The target is immunity protein 42 of a polymorphic toxin system from Photorhabdus: MIYGLPDEFAVTYEVCESSEDEYWQYGIFNFVIDDVIVPAIGSNYTLHMVINHLKDSLMEFPLCKKIDTSLLSKNKEIMEFIAHSHHILLDTDDDDGLEFPEMEQQGIDLTPVEFTDVGFYIFYYITSNSEDEFIIYTCDRGLTVEIKRLKKNTVKNVIEQLPRFKNI

The starting design is a 64-residue minibinder: SEEDVERFVREFVREAKEEYGLRVDLEKALAMPPELLFMFVKQVIKLMRKRREQRRRERRERRQ

Predicted complex (target, then binder):
Amino acid sequence: MIYGLPDEFAVTYEVCESSEDEYWQYGIFNFVIDDVIVPAIGSNYTLHMVINHLKDSLMEFPLCKKIDTSLLSKNKEIMEFIAHSHHILLDTDDDDGLEFPEMEQQGIDLTPVEFTDVGFYIFYYITSNSEDEFIIYTCDRGLTVEIKRLKKNTVKNVIEQLPRFKNI
Amino acid sequence: SEEDVERFVREFVREAKEEYGLRVDLEKALAMPPELLFMFVKQVIKLMRKRREQRRRERRERRQ
């Protein structure tokens, strides 16, 4: 299944295994961003957890506040700012007692939890100086960070097309 | 054989990039277990078809 445009923003999944009543569905899931297929992990994931997380994020889109990125010139700085607002350290699983700033969450965390094990993170954000929206992601714990500029409502419209899988 | 699978993956990833513009990390593709690799190849072939259809539509729209 493919939802969206691969040269912009798309999601795709294939079911490898299903339970007898389709209550459990396991398979592969990828984002496709600017024709790049990510995270391309050789692991079987619970599709209802990944896809329903994305569907649940739809409630956050009307509440998403614009980020002021005028003082954040590098992709990594933008991503760390957003990640820290969600209490996420990109470069380590170990919180080691670090305190995060007391700030409102910035952007929307689209990252399926199971993908964080391989250092994959993906966020959505909007800015005050553009009508466009942005996807920002890393496949390597923040060592390299990519941004894709998209027309308004692109990400939301792709996520809306996804089916809602049965919950446990 | 493992050598045959590795050769296939290298050629498949190269073709996806060169013919369709689709990019994936080769080391990650090579590291996939065989069952998951089969499902990933199937997924990429569907993406290739979608990219081909998209390019055909764009060509028709430009002529109009």

The site combines target strand residues, including I2, T12, E14, I28, V32 and I37, with loops carrying P6, D7, D35 and P39 through N44. The binder lays helix 3 across this mixed nonpolar and acidic surface, while its loop around R23 runs beside target residues D34 to I37. All structures and binding outcomes here are computational predictions, not measurements.

## Round 1: R23E

Replacing binder R23 with glutamate is expected to hurt binding badly. R23 hydrogen bonds to the backbone of target D34 and pairs its own backbone with D35 and I37, whereas the variant has no reliable placement. A negative charge beside two aspartates may disrupt that pairing.

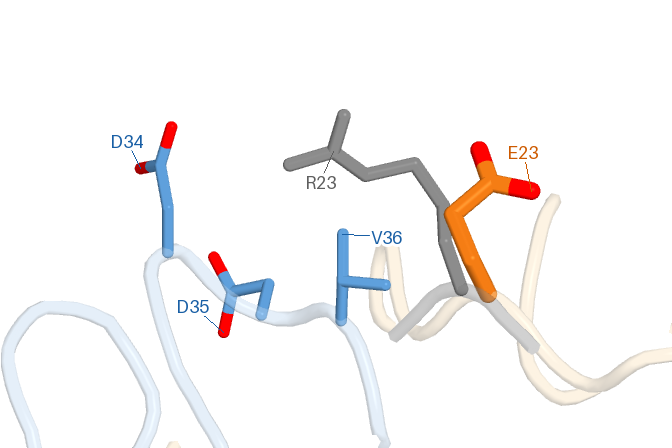
R23E beside target D34, D35 and V36, with the old side chain gray, the new one orange and target residues blue. Dashes in these pictures mark polar contacts in a single prediction; only those that persist from model to model count as bonds in the text.

## Round 2: L47M

For L47M in helix 3, the predicted effect is strongly negative. Leucine nestles among target I2, P6, V32 and I37; with methionine, the binder's position becomes uncertain. This nonpolar pocket may need leucine's branched shape.

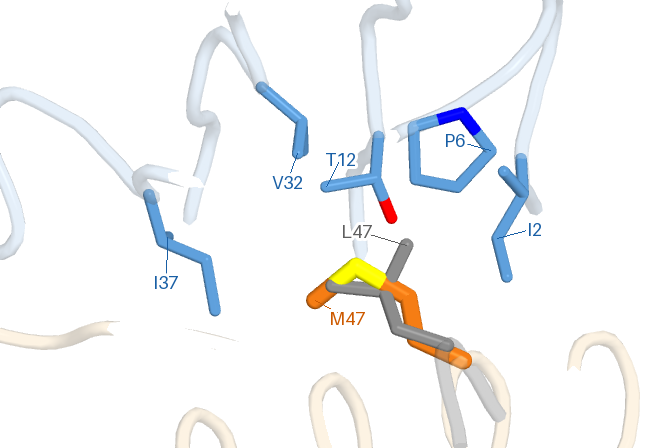
L47M among target I2, P6, T12, V32 and I37.

## Round 3: Q43R

Q43R is predicted to diminish binding sharply. The helix 3 glutamine hydrogen bonds to target T12 and N30 and rests against E14 and I28. Arginine gives no dependable complex, perhaps because its long, charged side chain cannot fit there.

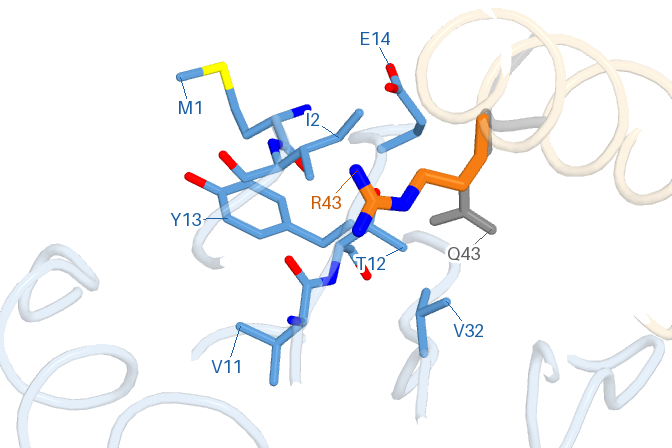
Q43R overlaid on the earlier pose, near target I2, T12, Y13 and E14.

## Round 4: V44W

V44W is expected to hurt considerably. Valine touches target I37 from helix 3, and the much larger tryptophan leaves the docking unresolved, plausibly through crowding.

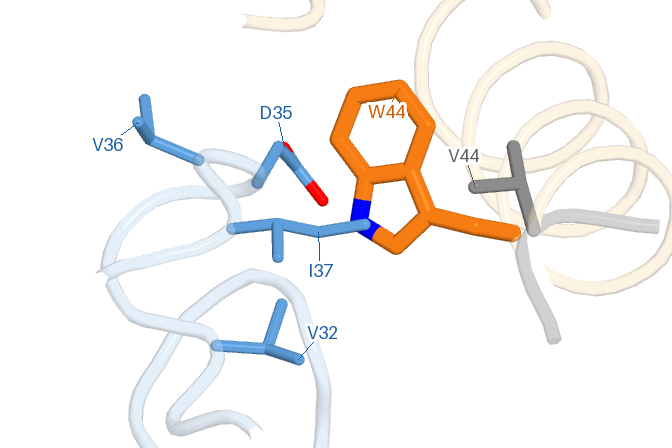
V44W with target V32, D35, V36 and I37.

## Round 5: F40T

The predicted effect of F40T is large and negative. The phenylalanine ring covers target I37 and A40, a nonpolar contact that small, polar threonine probably cannot replace. No convincing complex forms, and the starting design remains the current lead.

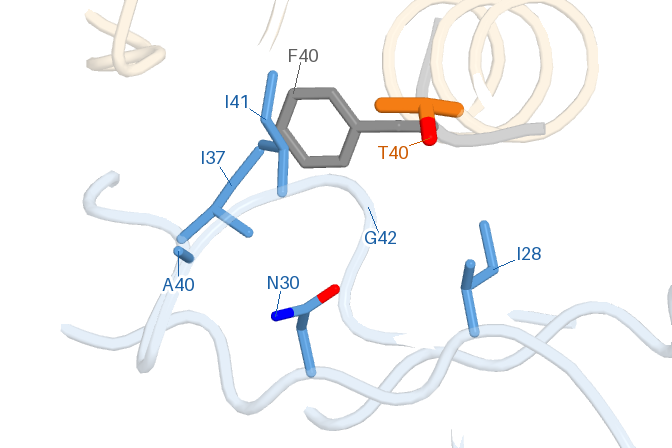
F40T near target I28, I37 and A40.

## Round 6: K42E

K42E in helix 3 is predicted to boost binding, and it joins the current lead. Lysine only grazes target E14, and glutamate makes no lasting contact, so the contacts do not explain the gain.

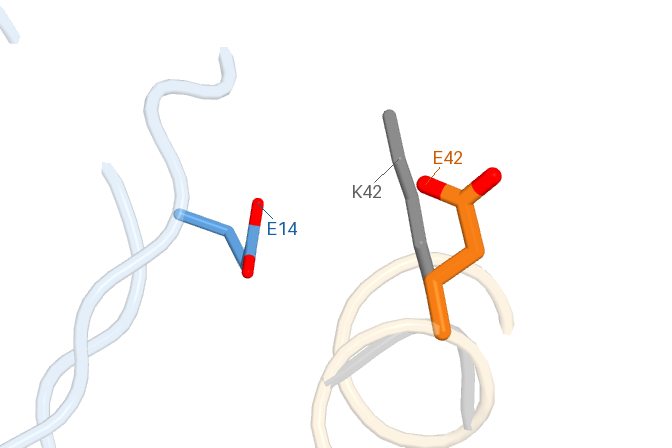
K42E beside target E14.

## Round 7: L22I, R23K, K46R, K50I

Together, L22I, R23K, K46R and K50I are expected to hurt greatly. In the binder loop, I22 touches target I37 instead of D35, while K23 keeps the backbone pairing but loses the hydrogen bond to D34. On helix 3, R46 retains the salt bridge to target E14, I50 stays against P6, and both reach I2.

Elsewhere, binder M39 gains target V15, but Q43 loses a hydrogen bond to target T12, and R51 no longer rests against P6 and D7. These losses may matter, though no single replacement can be blamed.

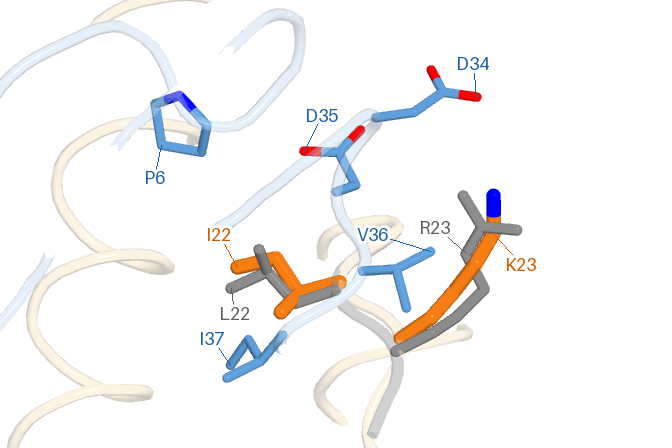
R23K and L22I with target D34, D35, V36 and I37.

## Round 8: L36I

L36I is expected to help and is carried forward. Like leucine, isoleucine at this early helix 3 position meets target G42, S43 and N44, but it also reaches I28. Branching closer to the backbone may fit this edge of the site better.

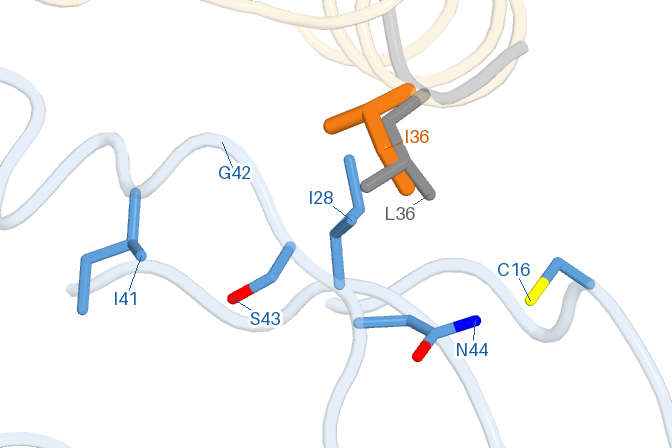
L36I near target I28, G42, S43 and N44.

## Round 9: M39F, E42K, Q43L, R57E

The combination of M39F, E42K, Q43L and R57E is predicted to boost binding and becomes the current lead. Binder F39 keeps target C16 and trades I28 for E14. Restoring K42 undoes round 6, and this time lysine forms a salt bridge with target E14. Binder L43 gives up glutamine's hydrogen bonds and lies against target T12, Y13, E14 and I28. Position 57 has no stable contact before or after.

Binder R51 also gains a salt bridge to target D7, while I36 loses target I28. Nonpolar coverage and added charge pairing could both contribute, but their shares cannot be separated.

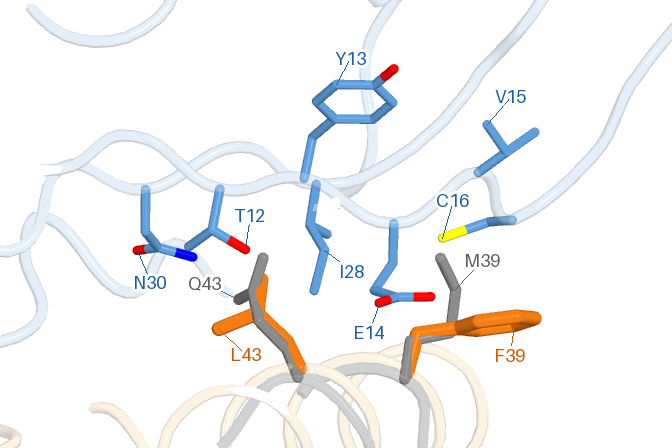
Q43L and M39F with target T12, Y13, E14, C16 and I28.

## Round 10: L43Y

L43Y has a strongly negative predicted effect. Tyrosine gains a hydrogen bond to target N30 but loses contact with Y13. Farther along the helix, binder R51 loses its salt bridge to target D7 and its packing against D7 and D35, suggesting that the bulky ring shifts the helix.

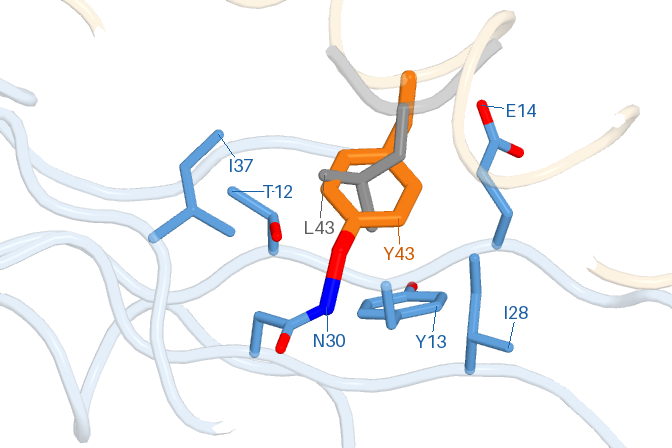
L43Y among target T12, Y13, E14, I28 and N30.

## Round 11: L43M

With L43M, predicted binding is essentially unchanged, and the current lead keeps leucine. Methionine preserves leucine's contacts and adds target N30, while binder M32 picks up target G42. A flexible nonpolar chain of similar size appears to serve equally well.

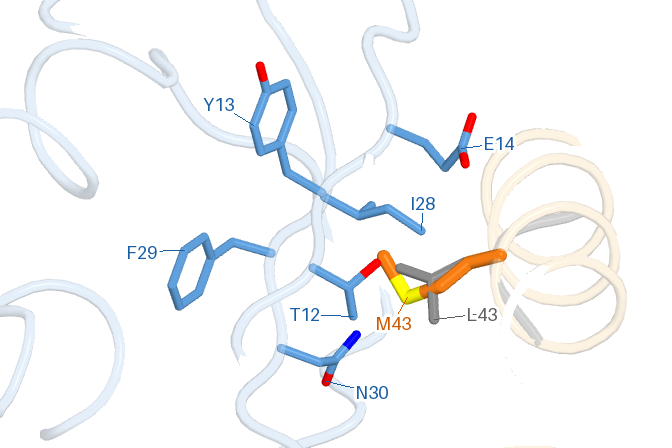
L43M among target T12, Y13, E14, I28 and N30.

## Round 12: R23P, F39M, L43I, K50E

Combining R23P, F39M, L43I and K50E is predicted to diminish binding severely. The old residues meet the target at the D34, D35 and I37 backbone, the surface around E14, and P6; the variant cannot be placed reliably. Proline lacks the amide hydrogen used in backbone pairing, making R23P a plausible but unproven cause.

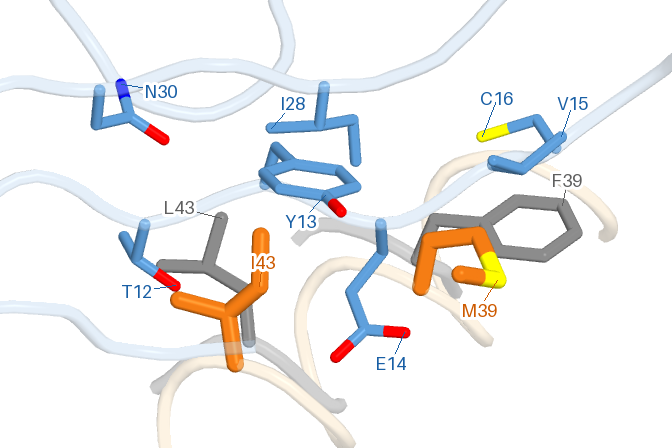
L43I and F39M near target T12, E14, C16 and I28.

## Round 13: L47F

L47F is expected to hurt substantially. Leucine in the current lead contacts target I2, P6, T12, V32 and I37, while phenylalanine yields no trustworthy arrangement. Taken with L47M, this suggests that the pocket selects for shape as well as hydrophobicity.

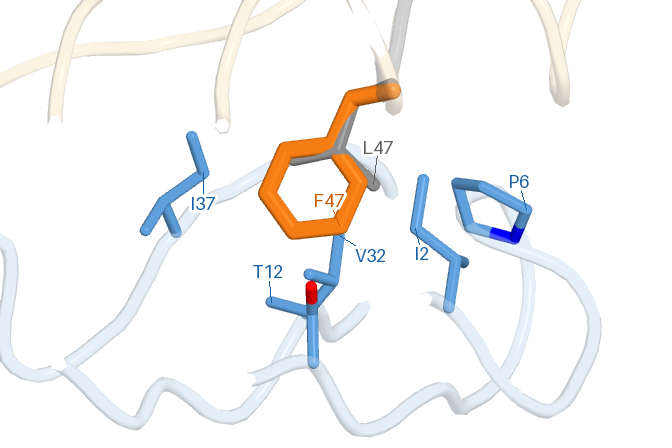
L47F among target I2, P6, T12, V32 and I37.

## Round 14: L22I, P33W, V44E, R51A

For L22I, P33W, V44E and R51A together, the predicted effect is very negative. In the current lead, binder L22, P33 and V44 touch target D35, G42 and I37 respectively, and R51 forms salt bridges with D7 and D35. The variant has no well-defined binding mode. Removing those bridges or putting a charge against I37 could be responsible, but neither change is tested alone.

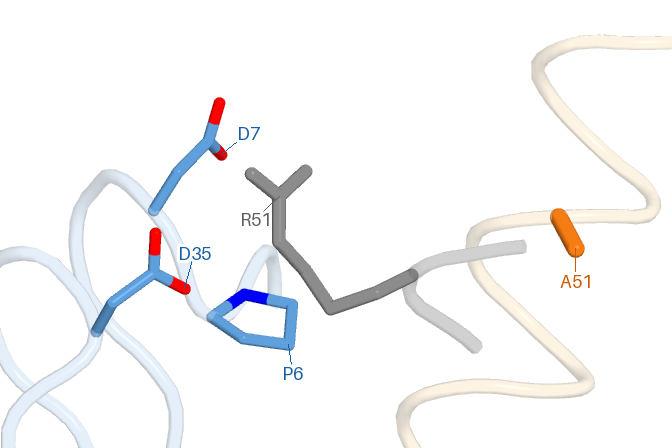
R51A overlaid on the earlier pose, with target P6, D7 and D35.

## Round 15: F39A

The predicted effect of F39A is neutral, so F39 stays. Alanine touches target I28 instead of E14 and C16; binder I36 also regains I28, and V44 loses target I37. The ring therefore seems dispensable.

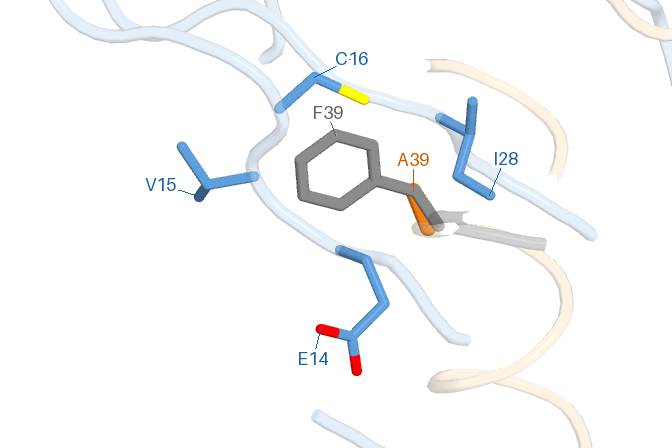
F39A with target E14, V15, C16 and I28.

## Round 16: K46H

K46H is predicted to diminish binding greatly. Lysine forms a salt bridge with target E14, which the shorter, mostly uncharged histidine probably cannot sustain. The variant's placement on the target is uncertain.

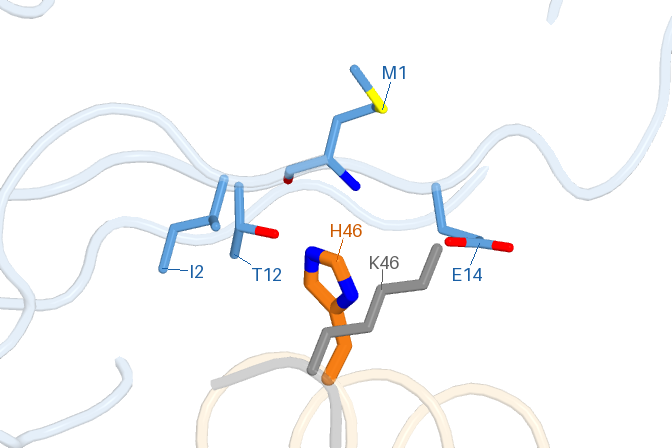
K46H near target M1, I2, T12 and E14.

## The resulting design

The best design comes from round 9 and differs from the start by L36I, M39F, Q43L and R57E, with far better predicted binding: SEEDVERFVREFVREAKEEYGLRVDLEKALAMPPEILFFFVKLVIKLMRKRREQRREERRERRQ

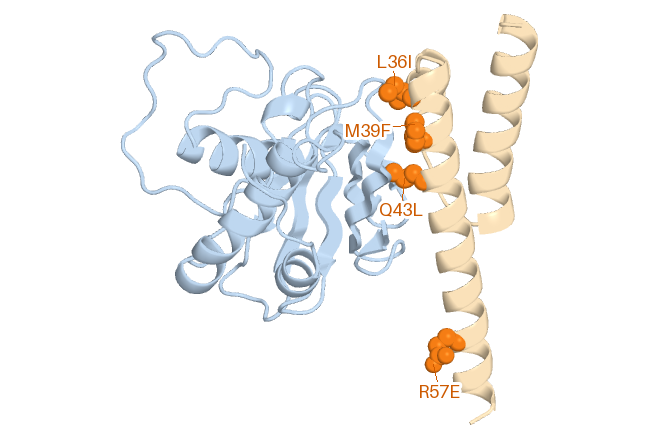
The final complex, with the target pale blue, the binder pale orange and side chains that differ from the start as orange spheres.

## What the target wants

The predictions favor a helix with closely fitted nonpolar side chains flanked by positive charges. On the binder, that means isoleucine at 36, phenylalanine at 40, leucine or methionine at 43, compact valine at 44 and leucine at 47. They also favor lysine at 46 facing target E14 and arginine at 23 in the loop that pairs with the target backbone. Binder R51 bridging target D7 and D35 looks useful, though the evidence is indirect.

Binder position 39 tolerates alanine, and the preferred charge at 42 is unsettled. The predictions argue against glutamate at 23, threonine at 40, arginine or tyrosine at 43, tryptophan at 44, histidine at 46, and even nonpolar methionine or phenylalanine at 47.